User: The site of interest includes the methionine at the very tip of the target's chain. The target is signal peptidase I from Actinomycetota, possibly just one domain, and the binder is an antibody Fv.

Target: MLPLRRFVVDEDSMVPALHAGDRLIGLRMRTPRRGAIVCFPHPNRDDFWLVKRIMATPGDDVEIRNGDLSVNGRPSRDLKEDLRPLEPDGRWEVGSGEMFVLSDAHHSTRADSRKYGPVPIRGSYRVIGRTG

Starting binder: VH: EVQLQESGPSLVKPSQTLSLTCSVTGDSVTNDVWSWIRKFPGNKLEYMGYIFFNGNTYYHPSLKSRISITRDTSKNQYYLQLNSVTTEDTATYYCARADDDYWGQGTSVTVSS VL: DIVLTQSPATLSVTPGDSVSLSCRASQSVDKYLHWYQQKSHESPRLLIKYTDELDSGIPSRFSGSGSGTDFTLSINSVETEDFGMYFCQQSVSLPVTFGGGTKLEIK

Predicted starting complex, target first:
């Protein structure tokens, strides 16, 4: 048994990197890296999974202010194609065993760390492949 | 039904390259994750590495400098190369499909002068 | 690497006995602990996945339990076809590792 899991994307929060219908393979992640795409269990729903981009890792200080994302006081380099202002304003400290995640299409959904805060690394899968 | 069959030499001299083939029937090597595993004398098992459906590989860190896993999609086969073998590489070698954890019969390889 | 320690190394029993095989992990593997059987001259066969899920076609006399670092494979009323090697394997992280095995043999 390998620590692998298959996923099917059923929404467009990660366009253009991922589209609904994409088939993914994930590797169980122990050490998050900024910029990686991760599949993780929904914080409040059993057997429900989310796919997001890691923006910050343990020990990072994250701020959304005036539409901009900063990590440790510097503009994030991991924001993707959606350049519209980020909302809402907020500040988060990423604890041990946690990561801060955002949708690439962040204007179309807030079902990410803006809503849940930092999310657990445990039980998450780093996307390492897409079929097609 | 899927079948996996290992083939290759049963005897390899030290410092040579061990080369094994896994022939797959009933499935395509492009549809799953395919692995090589070995069992040493004394019943110690080790995953050596695997090849993904997209051609990417993972290798056990202790083998990374001398292992290669490749495939030939036209022959529906995947391969193990292990360079610079020693007597400590004497083992039974298995190929396996990862999704349902289905193993081939295994092939015994002895590294000896 | 996560070390899995199996005990006992050898377990001698009479058909009909009930037995338990132990697997201990050097660190938590959560529920990502699997059990394999290997009979003489056969390849390993997955018995139990994710601590307690029987693989397809495995007889109900096999069961698994545990969590974190301590795991048990139980065989209720051992049958003659059950003799062989038993391995635990963790899949919480790469490299995945196996225990050293328990030999189940006829008394």

How should I read the comparisons?

Advisor: Every structure and effect comes from comparing predicted complexes, not from measurement. Numbering is sequential along each chain. Binder residues are marked VH or VL, and unmarked ones are the target's.

User: Does VH F53Y with VL Y32K/H34T retain less affinity than the start?

Advisor: Yes, it is predicted to retain less. Neither design docks reliably, so contacts cannot explain why. The start stays.

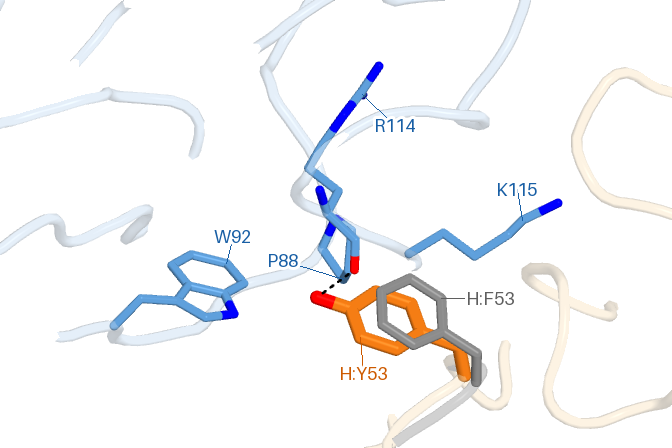
VH F53Y near target W92, R114 and K115, with the old binder overlaid on the new pose (old side chain gray, new orange, target blue). Only one of the repeated predictions is pictured each time, with dashes for its possible hydrogen bonds; the text goes by what most predictions agree on, which may be fewer bonds.

User: Is complex formation favoured or disfavoured by VL S28D/D30E/Y32Q?

Advisor: Favoured, in the prediction, and this becomes the best design so far. A credible pose emerges: VL D28 makes a backbone hydrogen bond with R30, VL E30 a salt bridge with R28, and VL Q32 rests against R28. Acidic and polar groups plausibly suit these arginines.

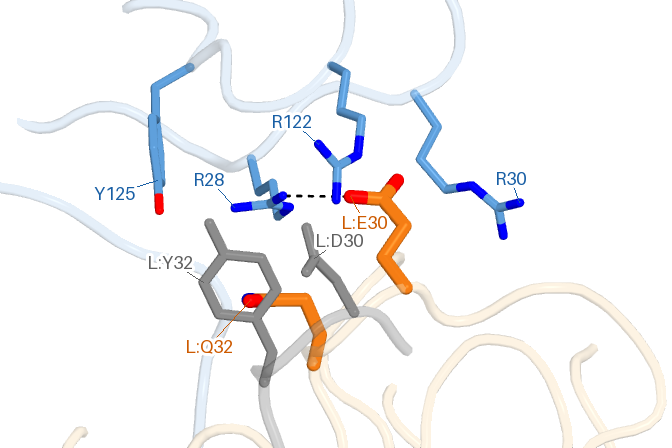
VL D30E/Y32Q with target R28, R30 and R122.

User: What's the verdict on VH A98E/D100F?

Advisor: Favourable: modelled binding improves, and both are kept. VH A98 only grazed the target, whereas the glutamate pairs with R6, lies against L4 and bonds backbone to backbone with L2. VH F100 trades a hydrogen bond to M1's backbone for packing against M1 and L2, greasy residues that should welcome a ring.

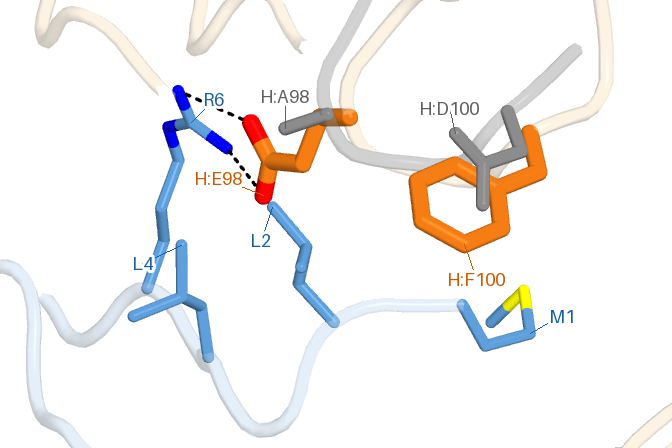
VH A98E/D100F with target M1, L2, L4 and R6.

User: What happens to binding with VH F53Q and VL S91Y?

Advisor: It is predicted to fall sharply, and both are dropped. VH F53 lay against I25 and T131, and VL S91 against M1 and L2; now no dependable pose remains. Tyrosine may crowd the serine's space, but either substitution could be responsible.

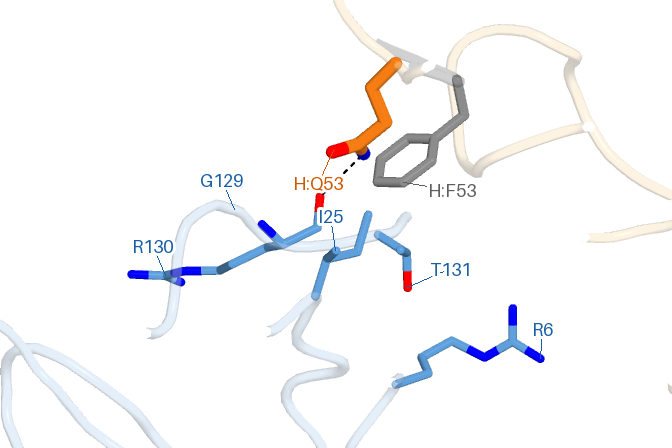
VH F53Q with target R6, I25 and T131.

User: Say what VH Y50D/D99Y with VL E30D does to the interaction.

Advisor: It greatly loosens the modelled interaction, so none is kept. VH Y50 touched L2, VH D99 touched M1, and VL E30 met R28 and R122. The variant has no trustworthy pose, though a charge beside L2 seems a poor match.

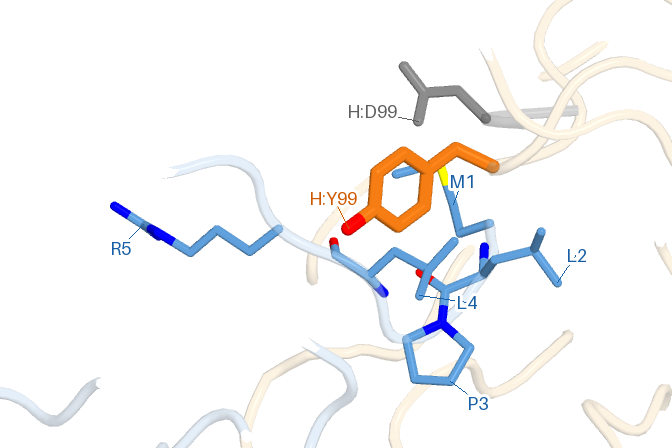
VH D99Y overlaid on the earlier pose, with target M1, L2 and P3.

User: Is VH F53L/E98D/F100D bad news for binding?

Advisor: Yes, predicted binding suffers, and the step is discarded. VH L53 still contacts I25 and T131. The shorter VH D98 stays by L2 but loses L4 and R6, which VH D99 pairs with instead. VH D100 gives up the ring's packing on M1 and L2, a plausible cost.

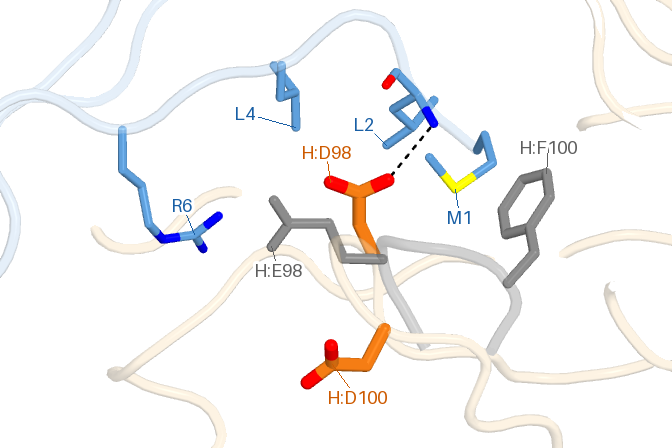
VH E98D/F100D with target M1, L2, L4 and R6.

User: Does VH F52L/F53E with VL V92I retain less affinity than the best design so far?

Advisor: No, it is predicted to hold more, and all three carry forward. VH E53 leaves I25, keeps T131 and adds a salt bridge to R6. VH L52 keeps I25 but loses I128, while the larger VL I92 reaches R30 as well as R28. Nearby, VH N54 gains a hydrogen bond to R130's backbone, and VH E98 loses its L2 bond and L4 contact. The added charge pairing may help, but is not isolated.

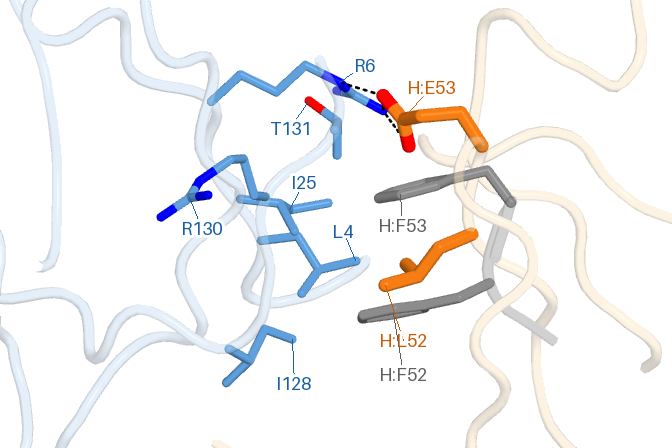
VH F52L/F53E with target R6, I25, I128 and T131.

User: Is complex formation favoured or disfavoured by VL Q32E/T51A/S93Q?

Advisor: Neither; the prediction is about the same, so they are not adopted. VL E32 turns a glancing contact with R28 into a salt bridge, and VL Q93 does likewise with a hydrogen bond to R30. VL position 51 has no lasting contact either way. Perhaps these arginines already have enough partners.

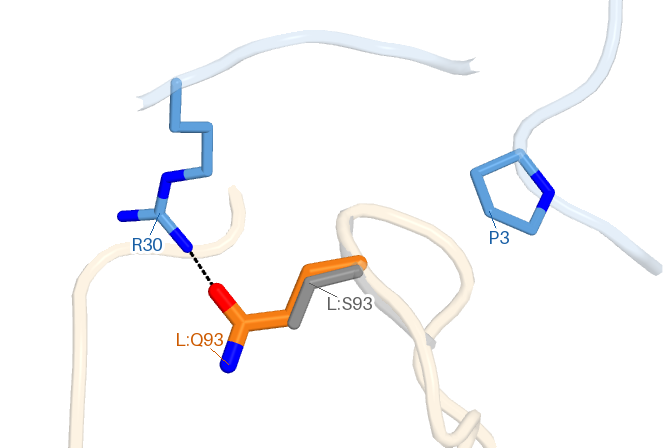
VL S93Q with target P3 and R30.

User: What's the verdict on VL D28S/V96L?

Advisor: Unfavourable, with much weaker predicted binding, so both are dropped. VL S28 loses the backbone bond and only brushes R30. VL L96 keeps L2 but loses the valine's contact with P3. Lost negative charge or a poorer fit could each contribute.

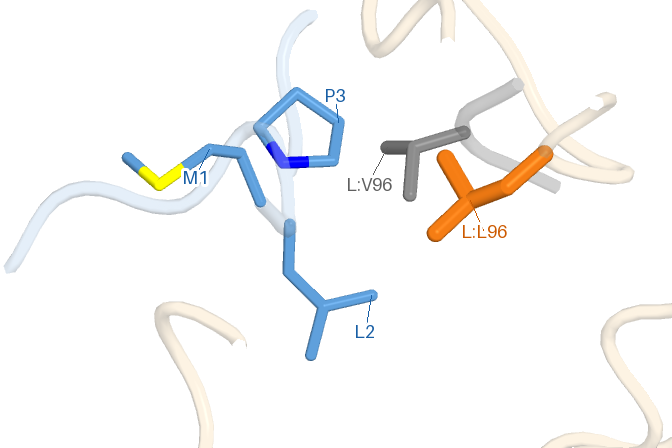
VL V96L with target M1, L2 and P3.

User: What happens to binding with VH Y50F/F100L and VL S91L?

Advisor: It likely goes far down, and nothing is kept. VH Y50 lay against L2 and L4, and VH F100 and VL S91 against M1 and L2. The model can no longer place the binder with confidence. All three replacements are hydrophobic, so shape may matter as much as greasiness here.

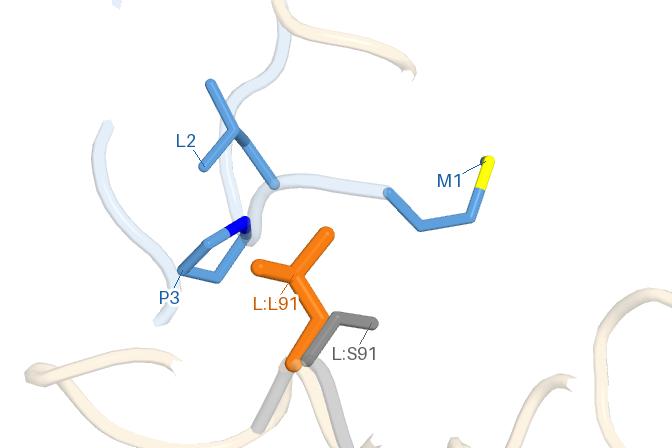
VL S91L overlaid on the earlier pose, with target M1, L2 and P3.

User: Say what VL Q32E/Y50N does to the interaction.

Advisor: Nothing notable; the modelled interaction holds, and the best design so far is unchanged. VL E32 only skims R28 this time, like the glutamine, so its salt bridge looks unreliable. VL N50 loses the tyrosine's contact with M1, suggesting that contact is dispensable.

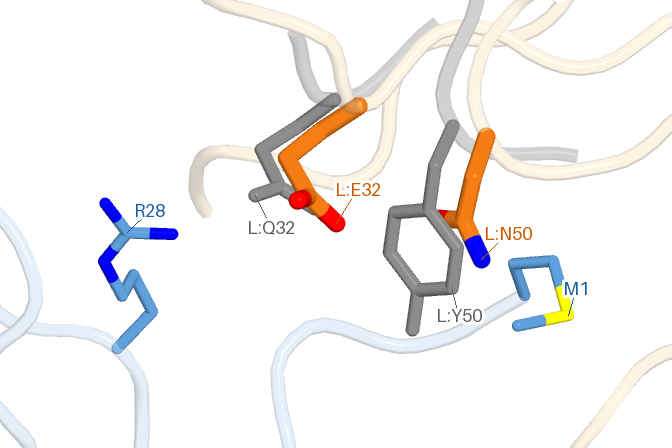
VL Q32E/Y50N with target M1 and R28.

User: Is VH E53F with VL I92N bad news for binding?

Advisor: Yes, computed binding suffers, and both are set aside. VH F53 spreads over I25 and G129 to T131 but cannot form the R6 salt bridge. VL N92 swaps packing on R28 and R30 for a hydrogen bond to R28. The bonds from VH N54 and VL D28 also vanish, and the new contacts apparently fail to compensate.

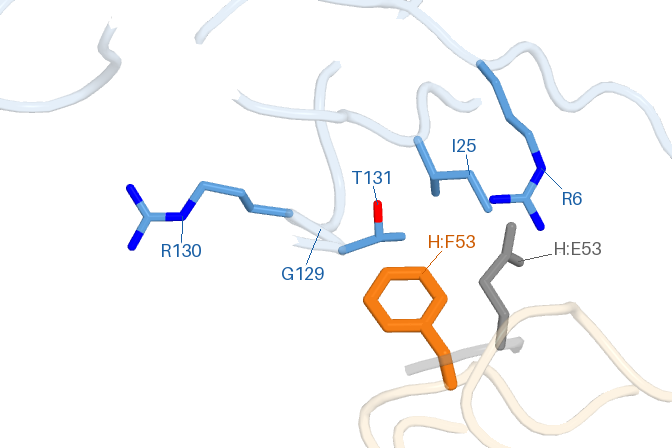
VH E53F with target R6, I25, R130 and T131.

User: Does VH E53K with VL Y50V/L94Y retain less affinity?

Advisor: Yes, far less in the prediction, so it goes no further. VH K53 keeps T131 but replaces R6's partner with a like charge, which probably repels it. VL V50 loses M1, and VL Y94 hardly meets P3 and L27, where the leucine nestled.

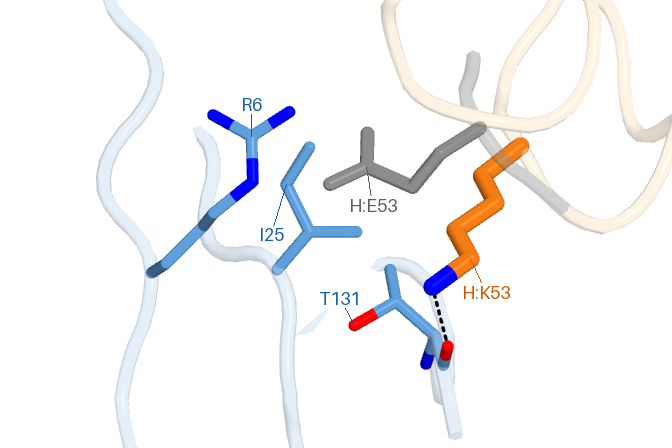
VH E53K with target R6, I25 and T131.

User: Is complex formation favoured or disfavoured by VH E53F/F100D with VL E30D?

Advisor: Disfavoured in the model, and none is kept. VH F53 again trades the R6 salt bridge for packing, and VH D100 loses L2 and scarcely reaches M1. VL D30 preserves both salt bridges, to R28 and R122, so the VH substitutions are the likelier cause.

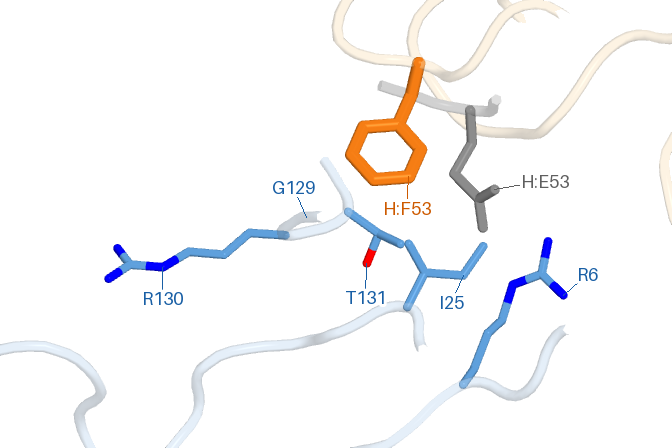
VH E53F with target R6, I25, R130 and T131.

User: Which design comes out best overall?

Advisor: The one carrying VH F52L/F53E/A98E/D100F and VL S28D/D30E/Y32Q/V92I. Its predicted binding is far better than the start's, with moderate confidence in the interface.

Final binder: VH: EVQLQESGPSLVKPSQTLSLTCSVTGDSVTNDVWSWIRKFPGNKLEYMGYILENGNTYYHPSLKSRISITRDTSKNQYYLQLNSVTTEDTATYYCAREDFDYWGQGTSVTVSS VL: DIVLTQSPATLSVTPGDSVSLSCRASQDVEKQLHWYQQKSHESPRLLIKYTDELDSGIPSRFSGSGSGTDFTLSINSVETEDFGMYFCQQSISLPVTFGGGTKLEIK

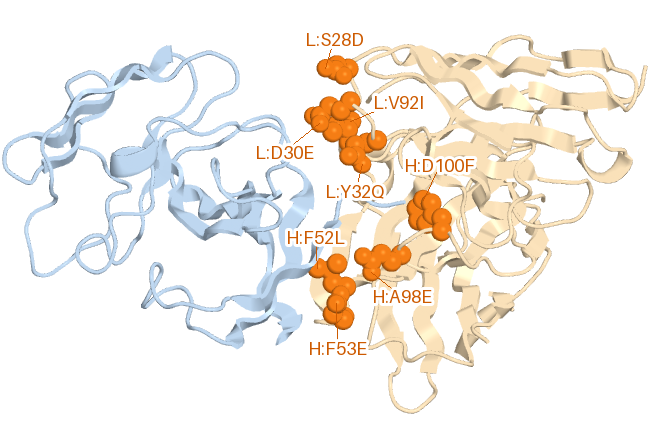
The whole final complex, target pale blue and binder pale orange, with side chains that differ from the start as orange spheres.

User: What does this target want from a binder?

Advisor: The predictions favour a close fit around the M1 to L4 tip, plus acidic partners for the arginines. No substitution appears alone, so each position's role is an inference.

Around the tip, they favour aromatics at VH 50 and 100, a small residue at VL 91, valine at VL 96 and leucine at VL 94. VL Y36, VL Q89 and VH D99 hydrogen-bond to M1's backbone.

For the arginines, they favour glutamates at VH 53 and 98 facing R6, an acid at VL 30 for R28 and R122, aspartate at VL 28 beside R30, and isoleucine at VL 92 against R28 and R30.

They argue against positive charge near R6, aspartate at VH 50 or 100, and extra bulk at VL 91, 94 or 96. Further polar partners for R28 and R30 bring no evident gain.